A phenylalanine in a loop of the target, flanked by a proline and a lysine, was the most distinctive residue of the site, offering an aromatic ring right beside a positive charge. The target was a DUF427 domain-containing protein, possibly represented here by just one domain, and the binder was a 68-residue minibinder. All structures were modelled, and every verdict on binding was a prediction from the modelled interface rather than a measurement.

Target sequence: MGVIIREKNSGTPLAEAVAGRGLLTYEGNLYYDSRLVNHQVLRMSDRTYTCPFKGTCRWVDFVDPQGQLVQDVAWVYADPKTGHEAIKDRFGFYAGSRGATRQDDPR

Starting binder sequence: SLEEIKKIAATLRKKFEKVKKEKGLKDSSPVVKKLEQYLTLLENVPPPATETDIKKAIKLTKELLEEQ

Structure prediction before any mutation:
């Protein structure tokens, strides 16, 4: 049983954690170990978001083999502020169906 | 809810502008920069912002304004 995040339109899997291994739920969002994400279709962008508390993350885009682009499907905090070290270098996704992604019902 | 957050942000923005003028606080000061960051978060509610972030920004804005 896995916790799967998919790109909303294509259904392409972006991340999966079998039995929750390598997945951290943090402040209501899902943070996957970088080894669990589908790097073939994910590209780190130069766009950022700066949280006053957690620090600056970079947005991650979806690019399929045909070159279709969906922006901001995930985010990464490379250098989180003190107290938020647990999310360092993990790929963050919204839980449930929000923005450009959806979480599979594992049942 | 998003509407409730926007109402709170508007109220705190008005109080911030009033305090800034009354106390002669400069835009370059650390306290003004912090307040601007928190209010910007509350006014825009960017997608990665969590309920924890929003509650914290509200609390800290109120505390900083009281301290002035």
């Amino acid at each position: 049983m896995g916790v799967i995040i998919r790109e909303k339109n294509s259904g392409t899997p972006l991340a999966e954690a079998v039995a929750g291994r390598g997945l951290l739920t943090y402040e209501g969002n899902l943070y996957y170990d970088s080894r669990l994400v589908n790097h073939q279709v994910l590209r780190m962008s130069d766009r950022t978001y700066t949280c006053p508390f957690k620090g600056t993350c970079r947005w991650v885009d979806f690019v399929d083999p045909q070159g279709q682009l969906v922006q901001d499907v995930a985010w990464v905090y490379a250098d989180p502020k003190t107290g938020h070290e647990a999310i360092k270098d993990r790929f963050g996704f919204y839980a449930g169906s929000r923005g450009a992604t959806r979480q599979d019902d594992p049942r | 809810s998003l509407e409730e957050i926007k109402k709170i942000a508007a109220t705190l923005r008005k109080k911030f502008e009033k305090v800034k003028k009354e106390k002669g606080l400069k835009d370059s000061s650390p306290v003004v920069k912090k307040l601007e960051q928190y209010l910007t978060l509350l006014e825009n509610v960017p997608p990665p912002a969590t309920e924890t972030d929003i509650k914290k920004a509200i609390k800290l804005t109120k505390e900083l304004l009281e301290e002035q």

In the starting model, binder helices 2 and 3 gathered around target Pro52 and Phe53. The proline-rich loop joining those helices lay along target Tyr49, Trp59, Tyr94 and Arg98, while the start of helix 3 met target Glu27 and Lys54. Each round made one swap in the binder and compared the result with the current lead, the best design up to that point.

Round 1 introduced p.Pro47Val in the binder loop, and the predicted effect was negative. The proline had rested on target Tyr94, with backbone hydrogen bonds to Tyr94 and Arg98. Valine kept the bond to Tyr94, lost the one to Arg98, and leaned instead on target Tyr49 and Trp59. Its short side chain, branched close to the backbone, may have been a poor shape for the Tyr94 and Arg98 side of the site. The starting design remained the current lead.

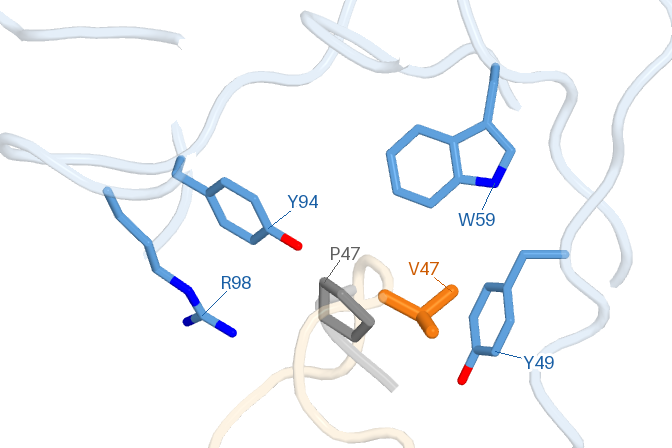
The p.Pro47Val swap near target Tyr49, Trp59, Tyr94 and Arg98, with the old side chain in gray, the new one in orange and target residues in blue. Each close-up shows one of several predicted models, with close polar atoms joined by dashes; the text counts only contacts that most of the models share.

In round 2, p.Thr52Ser at the start of helix 3 had a negative predicted effect. The threonine had lain against target Glu27, which the serine hardly reached, and the hydrogen bond from binder Thr50 to that glutamate disappeared as well. Serine is threonine without its methyl group, so that small piece of packing may have helped hold Glu27 in place for the neighbouring bond. The swap was dropped.

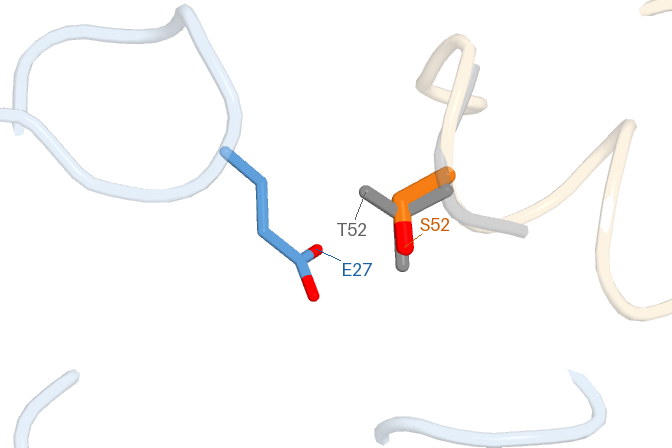
Binder p.Thr52Ser beside target Glu27.

Round 3 tested p.Pro48Ser in the loop, with a strongly negative predicted effect. The proline had sat against target Tyr49 and Trp59, whereas the serine variant could not be placed on the target with confidence. A proline ring both stiffens the backbone and presents a compact nonpolar surface to aromatic side chains. Serine offers neither, and either loss could have mattered. Proline was retained.

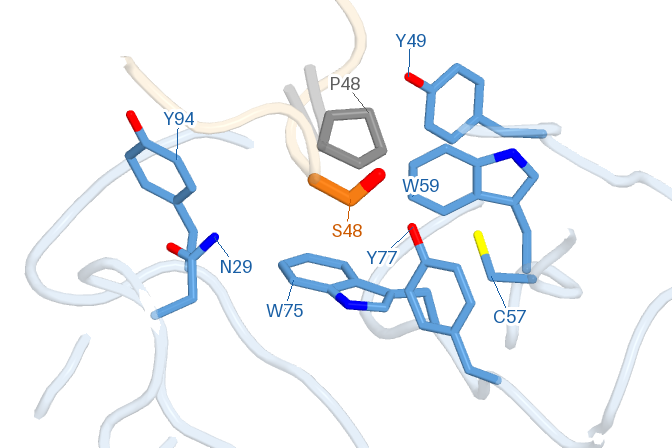
Binder p.Pro48Ser among target residues including Tyr49, Trp59 and Trp75.

The predicted effect of p.Ala57Pro, tried in round 4, was also strongly negative. The alanine, within helix 3, had touched target Phe53, and no reliable binding arrangement emerged once it was replaced. Proline lacks the amide hydrogen needed for helical hydrogen bonding, so it probably distorted the stretch that brought binder Asp53, Lys56 and Leu60 to the same ring. The current lead was unchanged.

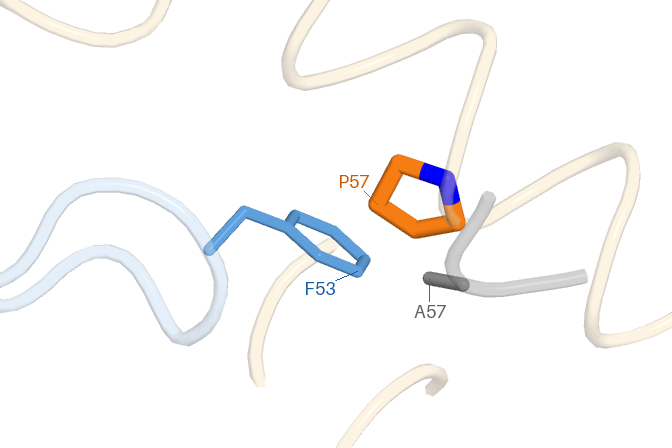
Binder p.Ala57Pro next to target Phe53.

Round 5 returned to the loop with p.Pro47Leu, and the predicted effect was positive. Like the proline, leucine packed against target Tyr94 and made a backbone hydrogen bond to Arg98, although the backbone bond to Tyr94 was lost. The contacts alone did not explain the gain. Leucine branches farther from the backbone than valine does, which may have let it fit along Tyr94 without turning toward target Tyr49 and Trp59. This design became the current lead.

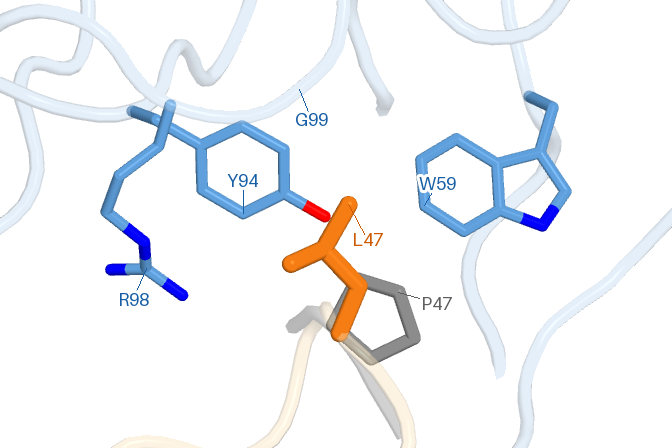
Binder p.Pro47Leu with target Trp59, Tyr94, Arg98 and Gly99.

For p.Asp53Met in round 6, the prediction showed a large negative effect. This helix 3 aspartate had packed on target Phe53 and formed a salt bridge with target Lys54, despite lying close to the like charge of target Glu27. Methionine removed that possible repulsion together with the salt bridge, and the model no longer settled on a credible complex. The short acidic side chain apparently contributed more than its proximity to Glu27 cost, and it stayed.

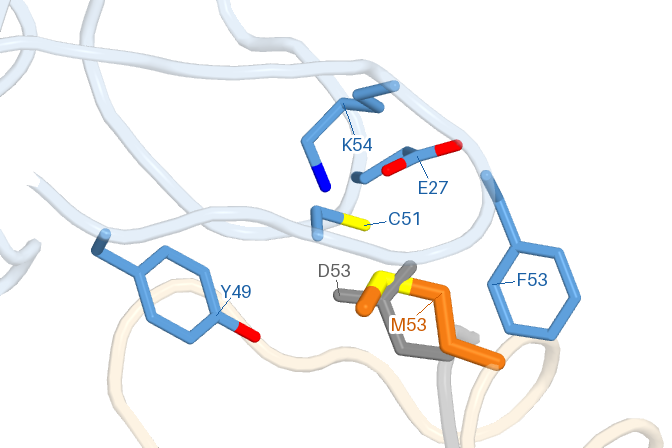
Binder p.Asp53Met near target Glu27, Phe53 and Lys54.

Round 7 made the loop swap p.Ala49Tyr, whose predicted effect was strongly negative. The alanine had only grazed target Tyr49 and Arg98, yet with tyrosine in its place the binder's position became uncertain. Light contact did not necessarily mean spare room, since a bulky ring here could have crowded the target or changed the shape of the loop. The swap was set aside.

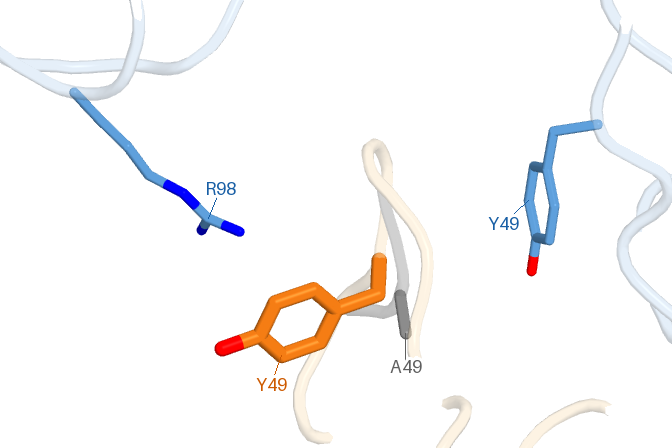
Binder p.Ala49Tyr with target Tyr49 and Arg98.

In round 8, p.Asp53Glu produced a large negative predicted effect. Glutamate kept the packing on target Phe53 and the salt bridge to target Lys54, and it too lay close to target Glu27. The differences appeared elsewhere: binder Thr50 lost its hydrogen bond to Glu27 and binder Thr52 lost its packing there, while binder Leu41 gained contact with target Tyr49. The extra methylene probably unsettled the arrangement around Glu27, suggesting that length mattered here as well as charge. Aspartate was kept.

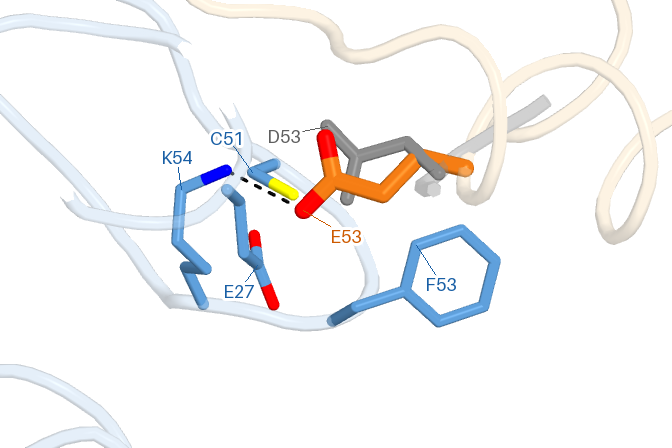
Binder p.Asp53Glu near target Glu27, Phe53 and Lys54.

A positive predicted effect followed p.Thr50Ser in round 9. At this loop position just before helix 3, serine preserved both the hydrogen bond to target Glu27 and the packing against it. Farther back along the loop, binder Leu47 gained packing on target Arg98. The hydroxyl seemed to be the useful part of the side chain, and shedding the methyl may have let the loop settle more closely. The same chemical change had been unfavorable at binder position 52, where the role was packing. The current lead now carried Leu47 and Ser50.

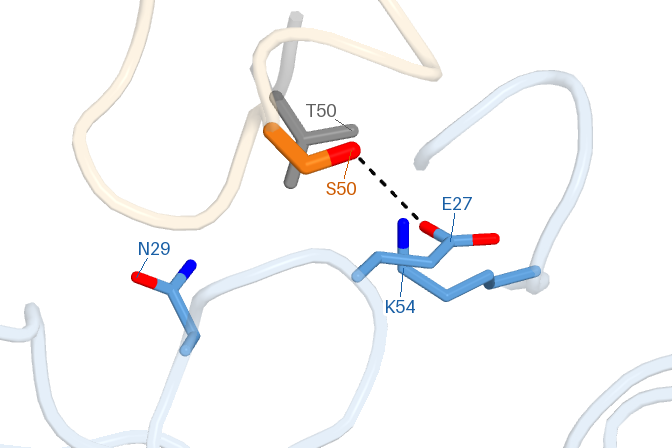
Binder p.Thr50Ser with target Glu27, Asn29 and Lys54.

Round 10 examined p.Pro48Asn, and the predicted effect was negative. In the current lead, the proline touched target Tyr49, Trp59 and Trp75. Asparagine stayed against the tryptophans and added a backbone hydrogen bond to target Asn29, but it lost Tyr49, and binder Val45 lost its backbone hydrogen bond to target Arg98. As with serine, a more flexible and polar residue seemed a poor substitute for proline in these aromatic surroundings, even with a new bond. It was not adopted.

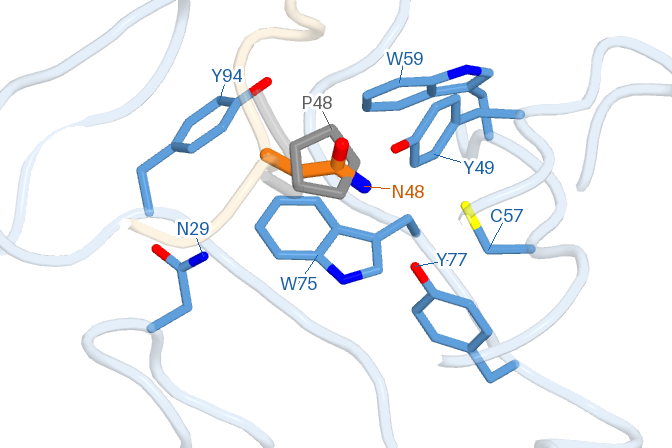
Binder p.Pro48Asn among target residues including Asn29, Tyr49, Trp59 and Trp75.

With p.Pro46Leu in round 11, the predicted effect was strongly negative. The proline's packing on target Tyr49 gave way to a backbone hydrogen bond to target Tyr94. The adjacent binder Leu47 also changed partners, gaining Tyr49 and a backbone bond to Tyr94 while losing its packing on Arg98. This pattern suggested that the loop had shifted once the proline no longer restrained it. A swap that had helped one position along did not transfer, and Pro46 remained.

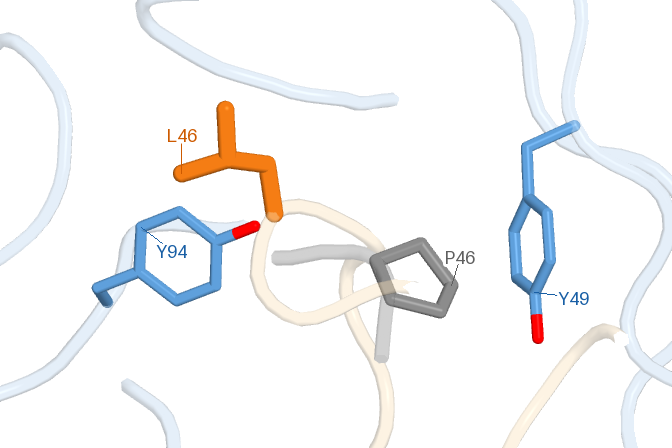
Binder p.Pro46Leu between target Tyr49 and Tyr94.

Round 12 moved to helix 2 with p.Tyr38Leu, which had a large negative predicted effect. The tyrosine had covered target Pro52 and Phe53, and the leucine variant yielded no dependable model of the complex. A broad, flat ring suits packing against both proline and phenylalanine. Leucine is hydrophobic, but it probably lacked the reach and shape to do the same work. The current lead kept its tyrosine.

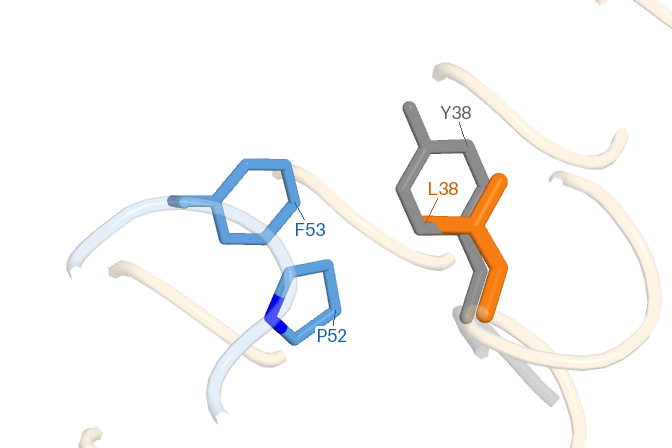
Binder p.Tyr38Leu against target Pro52 and Phe53.

The swap in round 13 was p.Pro48Trp, and its predicted effect was strongly negative. Where proline had nestled among target Tyr49, Trp59 and Trp75, tryptophan left the binder without a well-defined placement. Its large ring may simply not have fitted among the target's own. Taken with serine and asparagine, this suggested that the position depended on the compact shape and backbone restraint of proline, which was again retained.

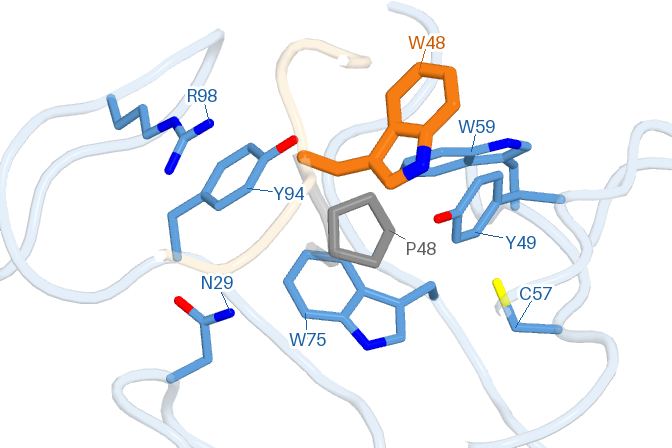
Binder p.Pro48Trp among target residues including Tyr49, Trp59 and Trp75.

Round 14 brought p.Asn44Asp, at the end of helix 2, and a positive predicted effect. Neither asparagine nor aspartate made persistent contact with the target, so the contacts offered no explanation. The added negative charge might have influenced the adjoining loop or acted at a distance on a positive group such as target Arg98, but both ideas were speculative. Asp44 joined Leu47 and Ser50 in the current lead.

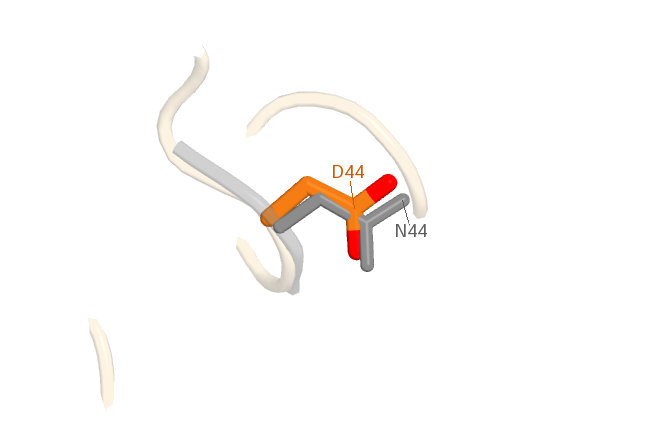
Binder p.Asn44Asp, with no target residue close enough to be drawn.

In round 15, the predicted effect of p.Asp53Ser was strongly negative. Serine still touched target Phe53 and removed the like-charge pairing with target Glu27, but the salt bridge to target Lys54 became an ordinary hydrogen bond. A neutral hydroxyl was presumably a weaker partner for the lysine. Together with methionine and glutamate, this pointed to a need for both the charge and the short reach of aspartate. The swap was discarded.

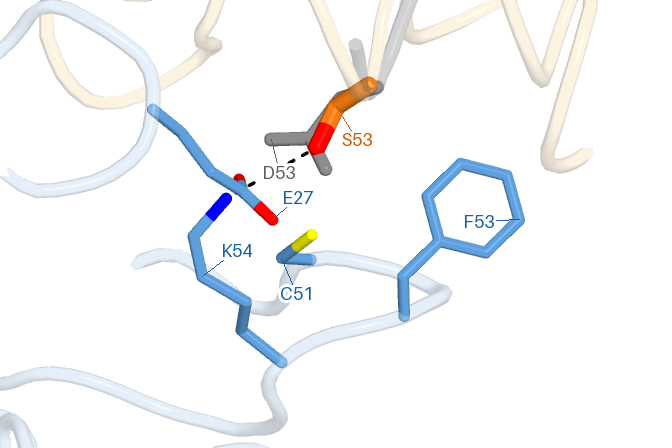
Binder p.Asp53Ser near target Glu27, Phe53 and Lys54.

Round 16 placed p.Val45Phe at the start of the loop, with a large negative predicted effect. Phenylalanine kept the valine's backbone hydrogen bond to target Arg98 and added packing against that arginine. Binder Leu47 also gained contact with target Trp59, and binder Pro48 with target Cys57. These additions did not account for the decline, although they hinted that the larger ring had pushed the loop into a less favorable position. Valine stayed in the current lead.

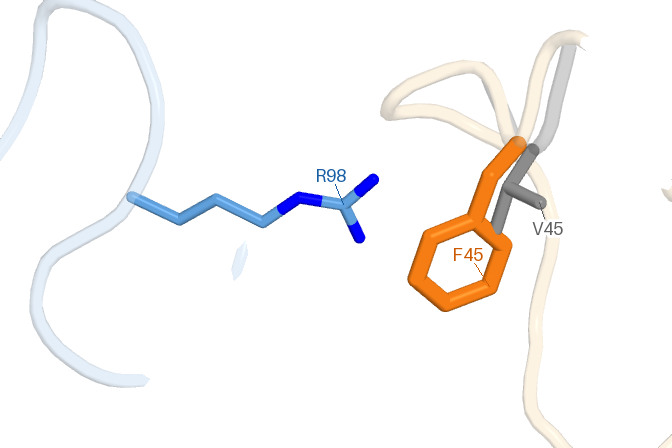
Binder p.Val45Phe beside target Arg98.

For p.Thr11Val in round 17, the predicted effect was essentially neutral. The position lay in helix 1, and neither residue had any lasting contact with the target. Exchanging a hydroxyl for a methyl of similar size, away from the interface, would be expected to matter little. The swap was not carried forward.

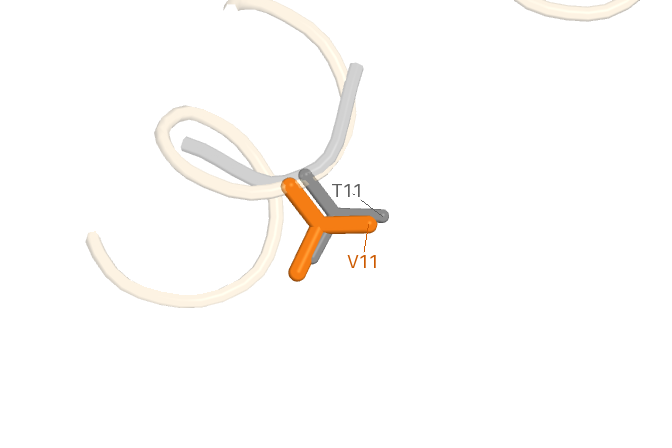
Binder p.Thr11Val, with no target residue near enough to appear.

Round 18 tried p.Leu47Phe, and the predicted effect was strongly negative. By then the leucine lay against target Tyr94, Arg98 and Gly99. Phenylalanine kept Tyr94 and Gly99 but exchanged Arg98 for target Trp59. Valine at this position had likewise lost Arg98 and picked up Trp59, so the site seemed to favor a flexible aliphatic side chain that kept the loop engaged with the arginine. Leucine was retained.

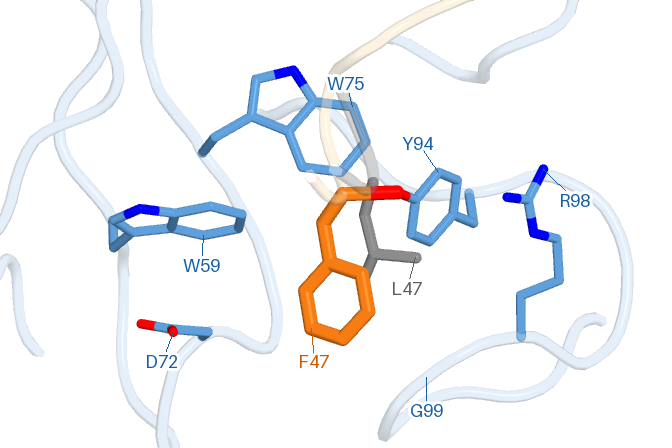
Binder p.Leu47Phe among target residues including Trp59, Tyr94, Arg98 and Gly99.

The best design overall carried p.Asn44Asp, p.Pro47Leu and p.Thr50Ser. Its predicted binding was far better than that of the starting design, and its interface was modelled with confidence.

Final binder sequence: SLEEIKKIAATLRKKFEKVKKEKGLKDSSPVVKKLEQYLTLLEDVPLPASETDIKKAIKLTKELLEEQ

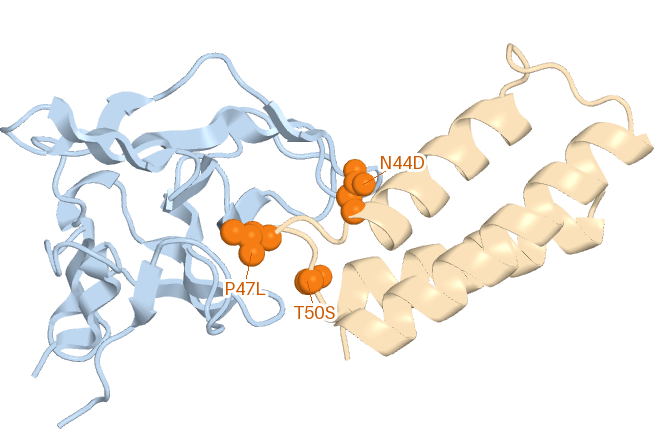
The whole final complex, with the target in pale blue, the binder in pale orange and the side chains that differ from the start as orange spheres.

Overall, the predictions favored a binder that enclosed target Pro52 and Phe53 between two intact helices. Binder Tyr38 supplied a broad aromatic ring, with Gln37 and Leu41 alongside it on target Pro52, while binder Lys56, Ala57 and Leu60 lined target Phe53. At the charged edge of the site, the models preferred aspartate at binder position 53 to pair with target Lys54, together with a small hydroxyl at 50 to bond to target Glu27 and threonine at 52 to pack against it.

In the binder loop, the predictions favored prolines at 46 and 48 against the target's aromatic residues, leucine at 47 along target Tyr94, Arg98 and Gly99, and valine at 45 with its backbone bonded to that arginine. Aspartate at binder position 44 was preferred to asparagine without an evident contact. The changes to avoid, according to the models, were bulky aromatic rings at binder positions 45, 47, 48 and 49, loss of Pro46, Pro48 or the Tyr38 ring, a proline within helix 3, and a longer or uncharged replacement for Asp53.